# Nanobody design against a PqqD family protein

The target is a PqqD family protein from Sphingomonas sp.

Target sequence: MPLLGRPGTTREGRNRMLALSSRVVRAHEPLSTEVHGETIMMDSQLGRYVNLDGVATAIWRELAEPIDVATLCDRLQARYAGDSETIRRDVLAFAAQLIENGLVRELD

Starting nanobody, numbered sequentially along the chain: QVQLQESGGGLVQAGGSLRLSCAASGSVSDFSPMTWYRQAPGKQREWVATMYSKHWKEYASSVEGRFTLSRDNAKNTVYLQMNSLKPEDTAVYYCNLEQDGEEYWGQGTQVTVSS

The two are predicted to dock like this:
Amino acid sequence: MPLLGRPGTTREGRNRMLALSSRVVRAHEPLSTEVHGETIMMDSQLGRYVNLDGVATAIWRELAEPIDVATLCDRLQARYAGDSETIRRDVLAFAAQLIENGLVRELD
Amino acid sequence: QVQLQESGGGLVQAGGSLRLSCAASGSVSDFSPMTWYRQAPGKQREWVATMYSKHWKEYASSVEGRFTLSRDNAKNTVYLQMNSLKPEDTAVYYCNLEQDGEEYWGQGTQVTVSS
């Protein structure tokens, strides 16, 4: 029997891995506010509240407009300490999770 | 292979607090979601909260503002701090890990909130 899942966890992104050349953007604009540099979103359609910390908030801000993952990584490297390979890996994983959960979509 | 062990359940009066722990034996990635579910007698299992990473936490509207996720990486443990508990929170609470295409479940811990 399929598990009654988390809201949005059955939403499909692409079946293949996200690449640095992939273009991504917010799938919709949930009600949100920033408190002390962190994001609180209310997604009433899915019945969930989303908390993003400072780094995740910076990523979310960049996703207001279409952006390729490589450019997103470059912008984060300019703002945050960390080696390039680690940032790329983490951003790819994070973006893929956002797509899987219906917050972000990949553009064709 | 990962094994999960919940602890911290018990009997508490309404308005009280409990902290649940989900300790993982084995290697757990920072990007593997850890989720709390609960199941009350005669009801379907209900999603409560998910930690996708320390950067990203999600809560069901029924618990937002009352329940808080945290993680101690040194102990490989995720916590669910439950405040302002209500009789409706009475359930067996289960921890779940999704890693490398597999799901892992703990045995559950009983939380009983008396009025």

Every structure here, and every gain, loss or lack of change in binding, is computed rather than measured.

## CDR2 and its partners

Problem: The starting nanobody is the current lead. What follows from W56→S in its CDR2 plus E98→D in CDR3?

Solution: Predicted binding is greatly reduced, and no reliable pose emerges. W56 lay against target L52, F94, Q97, L98, N101 and L103, while E98 formed a salt bridge with target R6. Serine probably cannot cover that largely hydrophobic patch, though the substitutions are not tested separately.

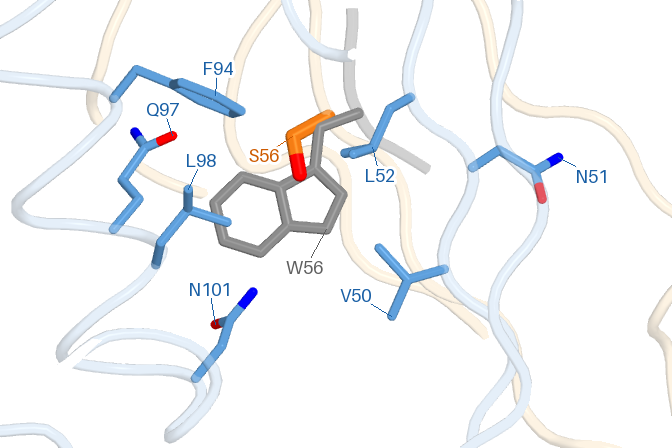
W56→S near target L52, F94 and L98, with the old side chain gray, the new one orange and target residues blue. Only one of the repeated predictions is pictured each time, with dashes for its possible hydrogen bonds; a bond that most other predictions lack is treated as absent in the text.

Problem: How does the lead fare with Y52→A and E58→S, both in CDR2?

Solution: The pair is predicted to weaken binding sharply. A52 loses tyrosine's packing on target Q97 and N101 and its hydrogen bond to N101, bonding instead to Q97 through its backbone. S58 still touches target V50 but loses the salt bridge to R48. The pose shifts, and either substitution could be responsible.

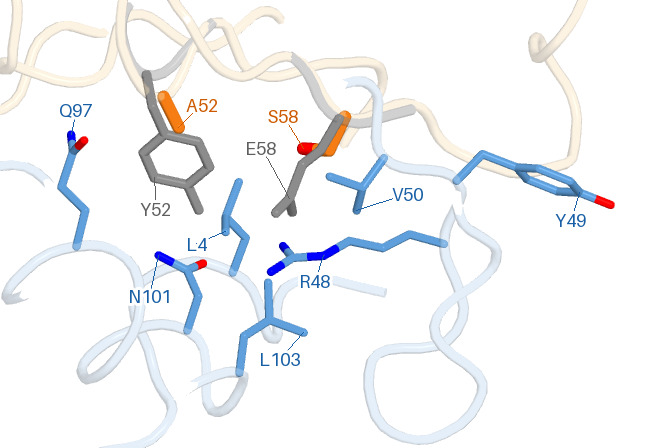
Y52→A and E58→S near target R48, V50, Q97 and N101.

Problem: What does E58→Y do alone?

Solution: Predicted binding is reduced. Tyrosine keeps the packing on target R48 and V50 and reaches N101, but cannot form the salt bridge. The charge pair appears to be worth more than the added surface.

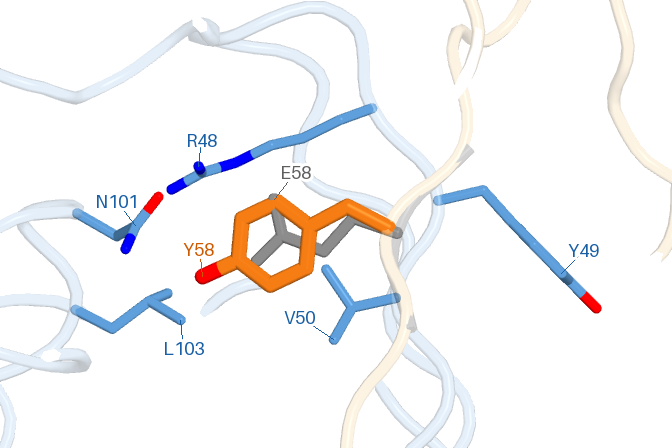
E58→Y near target R48, V50 and N101.

## Along the target's helix and strand

Problem: What happens with F31→W in CDR1 and Y59→F in CDR2?

Solution: Predicted binding is essentially unchanged. W31 retains the contacts with target D90, A93 and Q97 and adds F94 on the same helix. F59 keeps the backbone hydrogen bond to target Y49, which needs no side-chain hydroxyl.

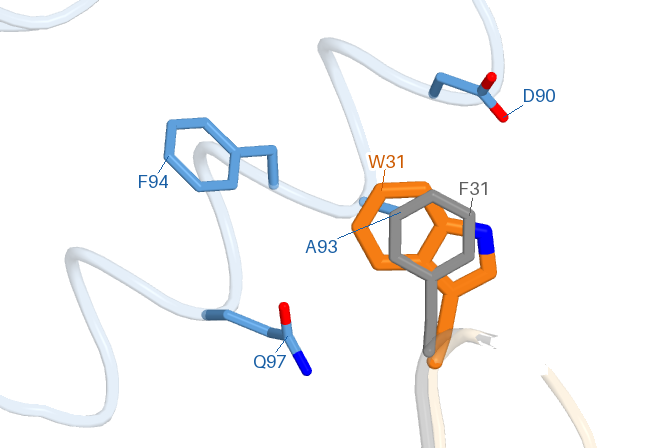
F31→W near target D90, A93, F94 and Q97.

Problem: How do the CDR2 substitutions T50→S and Y52→H compare with the lead?

Solution: They leave predicted binding about level. The smaller S50 only grazes target R6, where threonine packed. H52 trades tyrosine's side-chain contacts with target Q97 and N101 for a backbone hydrogen bond to Q97. New contacts, from binder F31 to target Q97 and binder E98 to target R14, may compensate.

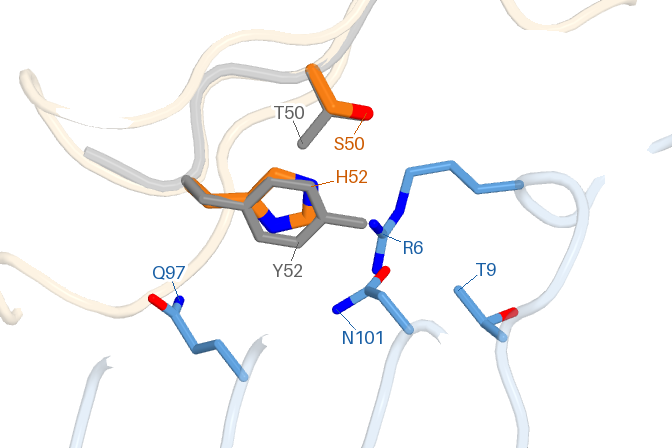
T50→S and Y52→H near target R6, Q97 and N101.

Problem: What is the effect of F31→Y?

Solution: Little changes in predicted binding. The ring exchanges packing on target D90 for Q97, keeping A93 and the backbone hydrogen bond to Q97. This site seems to accept different aromatic rings.

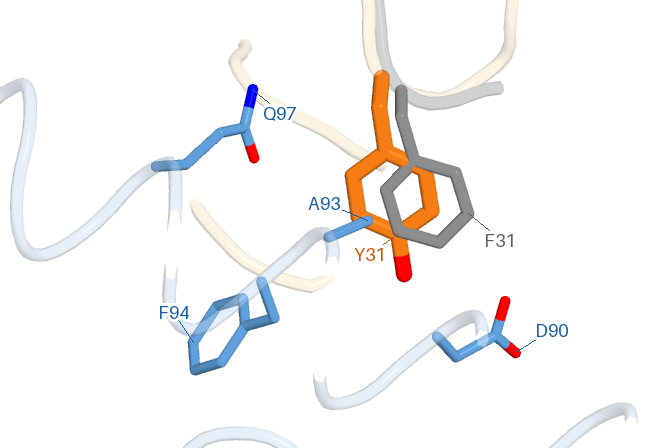
F31→Y near target D90, A93 and Q97.

## CDR3 and the neighboring loops

Problem: How does the nanobody respond to E98→W in CDR3?

Solution: Predicted binding stays about the same. The salt bridge to target R6 disappears, the tryptophan merely brushes target P7, G8 and T10, and the pose shifts. This charge pair appears dispensable.

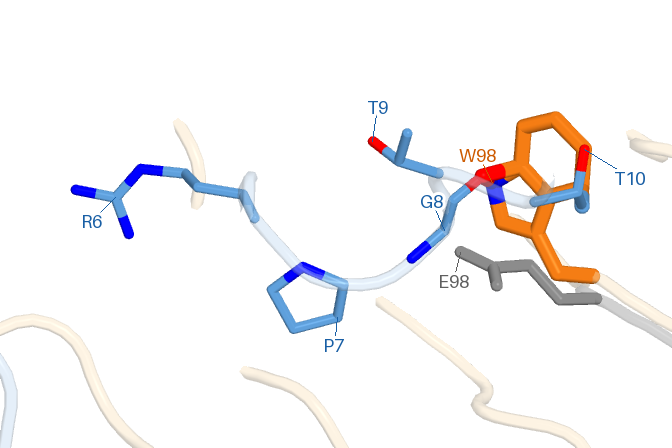
E98→W near target R6, P7, G8 and T10.

Problem: What about W56→S combined with Y59→T, both in CDR2?

Solution: This design is predicted to weaken binding severely, and its placement is uncertain. Y59 bonded to target Y49 through its backbone, which threonine could in principle also do. Removing the ring at 56 from the hydrophobic patch, as in the first design, is the likelier cause.

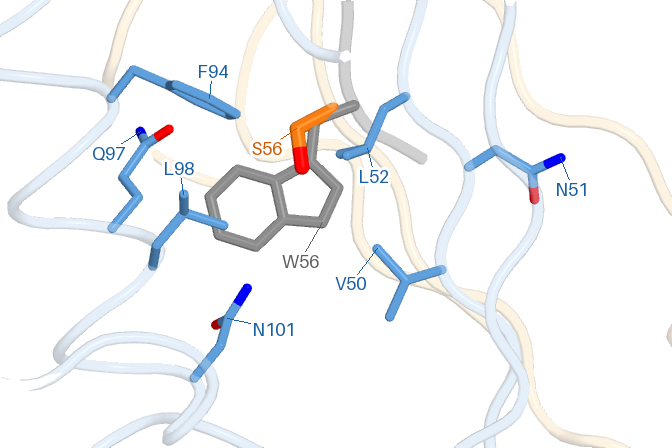
W56→S near target L52, F94 and L98.

Problem: What results from F31→L in CDR1 with K57→M in CDR2?

Solution: Together they are predicted to weaken binding. L31 keeps target A93 and the backbone bond to Q97 but loses D90, while M57 preserves the backbone bond to target N51. Binder E98 also comes near the like-charged target E100. Y31 lost D90 without penalty, so that loss alone is a poor explanation, and neither substitution is isolated.

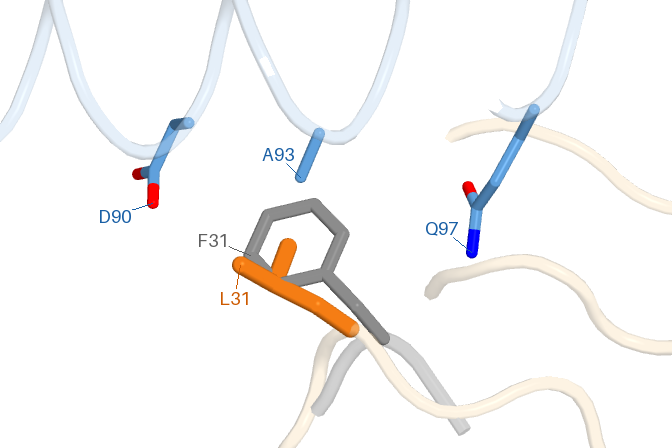
F31→L near target D90, A93 and Q97.

Problem: What does E103→Y in CDR3 do?

Solution: It has no appreciable effect on predicted binding. The glutamate hardly reached target L3, and the tyrosine hardly reaches R11. Although binder E98 gains a salt bridge to target R11, position 103 seems peripheral.

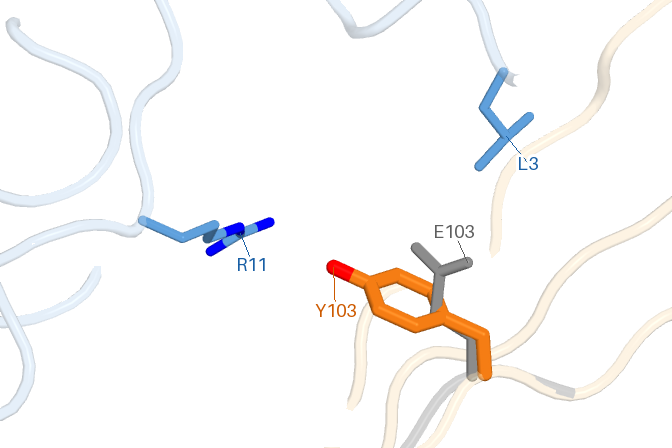
E103→Y near target L3 and R11.

## Around target R6 and Q97

Problem: How does Y52→W in CDR2 fare?

Solution: Predicted binding is about unchanged. Tryptophan still rests on target Q97 and N101 and extends to R6, but the hydrogen bond to N101 is gone. The gain and loss may cancel.

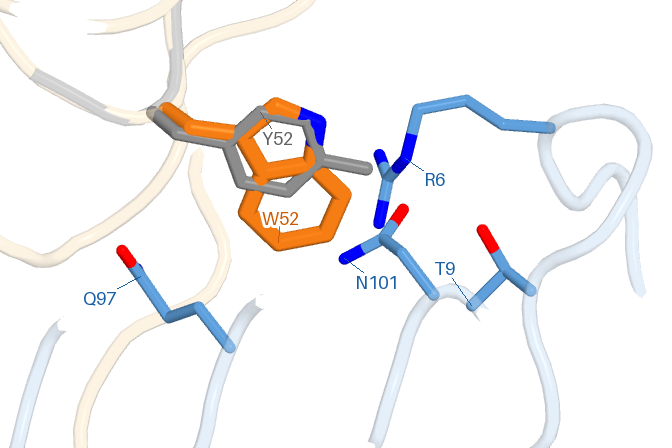
Y52→W near target R6, Q97 and N101.

Problem: And Y52→N at the same position?

Solution: Predicted binding is improved, and this design becomes the current lead. Asparagine gives up tyrosine's packing and its bond to target N101, but hydrogen-bonds to target R6 and, through its backbone, to Q97. Binder F31 gains packing on target Q97, and binder P33 on R6. Alanine and histidine also made the Q97 bond, so the distinguishing feature is plausibly the bond to R6, whose guanidinium suits an amide oxygen.

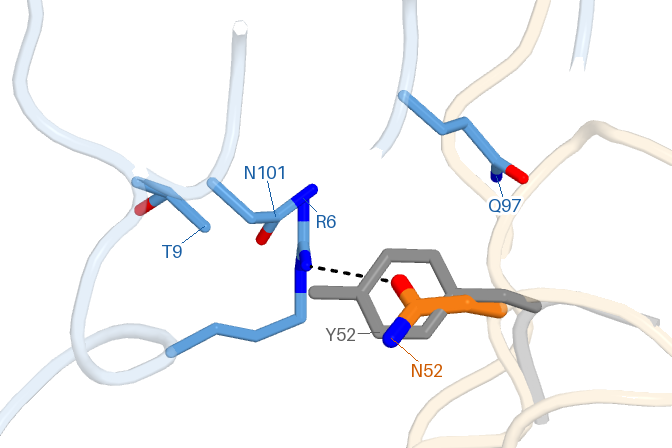
Y52→N near target R6, Q97 and N101.

Problem: With N52 carried forward, what does T35→W in CDR1 do?

Solution: The substitution is predicted to weaken binding. Threonine packed on target R6; tryptophan adds G8, T9 and a hydrogen bond to the backbone of P7. However, binder F31 loses target D90, F94 and its bond to Q97. The bulk seems to gain loop contacts at the expense of the helix.

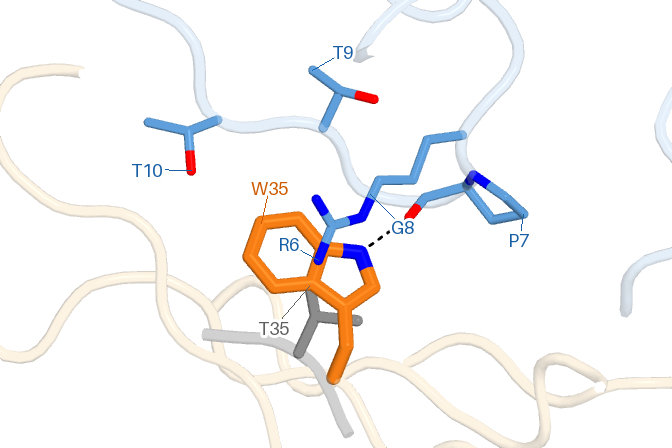
T35→W near target R6, P7, G8 and T9.

Problem: How does F31→Y behave in the N52 lead?

Solution: Predicted binding again holds steady. Tyrosine loses target D90 and F94 but retains A93, Q97 and the backbone hydrogen bond, suggesting that the retained contacts matter more.

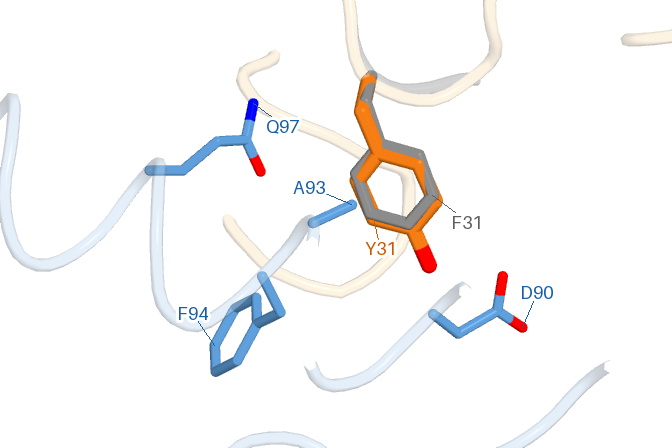
F31→Y near target D90, A93, F94 and Q97.

## The CDR2 face

Problem: What follows from W56→D alone?

Solution: Predicted binding falls steeply, with no trustworthy pose. Aspartate offers a short, charged side chain where tryptophan covered target L52, F94, L98 and L103. This single substitution supports the inference that the patch needs a large hydrophobic partner.

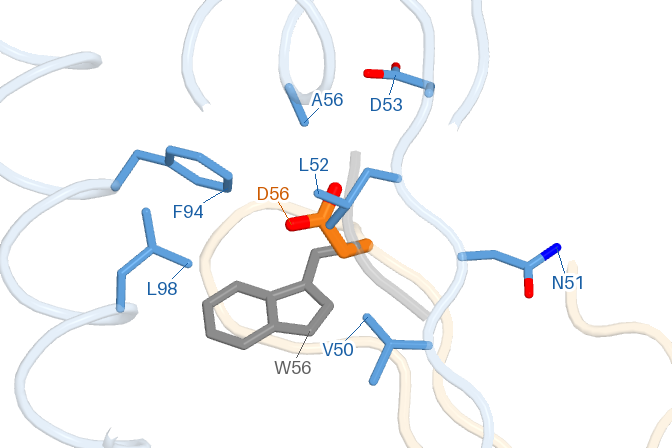
W56→D, laid onto the earlier design's pose, near target L52, F94 and L98.

Problem: What happens with W56→F and K57→I?

Solution: The pair is predicted to strengthen binding greatly and, with N52 retained, becomes the current lead. F56 keeps all of tryptophan's target partners and adds V50. I57 maintains the backbone bond to target N51, while binder E58 loses its packing but keeps its salt bridge to target R48. Phenylalanine may fit the patch better, and β-branched isoleucine may steady the strand pairing, but their contributions cannot be separated.

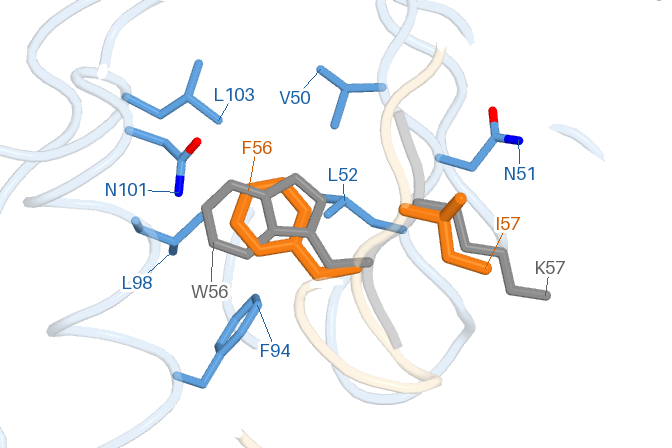
W56→F and K57→I near target V50, N51, L52, F94 and L98.

Problem: How does this lead respond to T50→R and E58→R?

Solution: Predicted binding is drastically reduced, and the complex cannot be modelled with confidence. T50 packed on target R6, and E58 paired with target R48. Each new arginine would face another arginine, so repulsion and crowding are plausible, though neither substitution is tested alone.

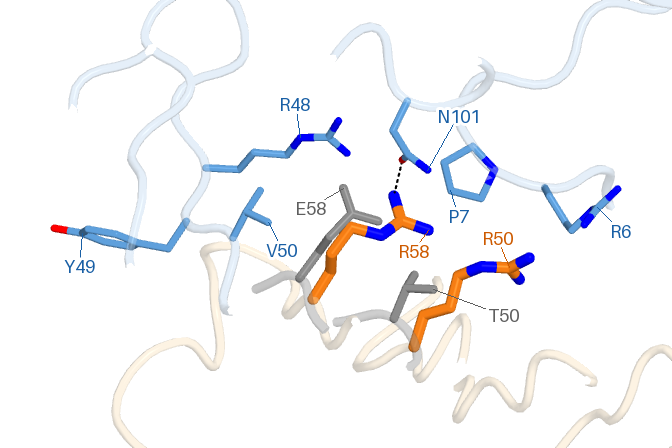
T50→R and E58→R near target R6 and R48.

## What the target wants from a binder

The best design overall carries Y52→N, W56→F and K57→I. Its predicted binding is much stronger than the starting nanobody's, and its interface is modelled with confidence.

Its sequence: QVQLQESGGGLVQAGGSLRLSCAASGSVSDFSPMTWYRQAPGKQREWVATMNSKHFIEYASSVEGRFTLSRDNAKNTVYLQMNSLKPEDTAVYYCNLEQDGEEYWGQGTQVTVSS

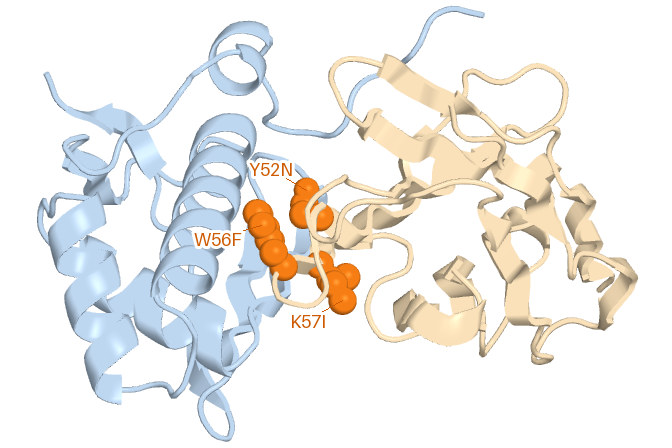
The whole final complex, with the target pale blue, the binder pale orange and side chains that differ from the start as orange spheres.

The predictions favor an aromatic side chain at binder position 56, against target V50, L52, F94, L98 and L103, with F56 alongside I57 faring best. Around it, binder residues 55, 57, 59 and 61 make backbone hydrogen bonds to target D53, N51, Y49 and G47. The predictions also favor glutamate at binder 58 for target R48, asparagine at 52 for target R6, and an aromatic ring at 31 against the helix at target A93 and Q97. Binder positions 98 and 103 appear tolerant.

The changes to avoid, on these predictions, are small polar or charged residues at binder 56, loss of the acid at 58, tryptophan's bulk at 35, and arginines at 50 and 58 together, facing the target's own.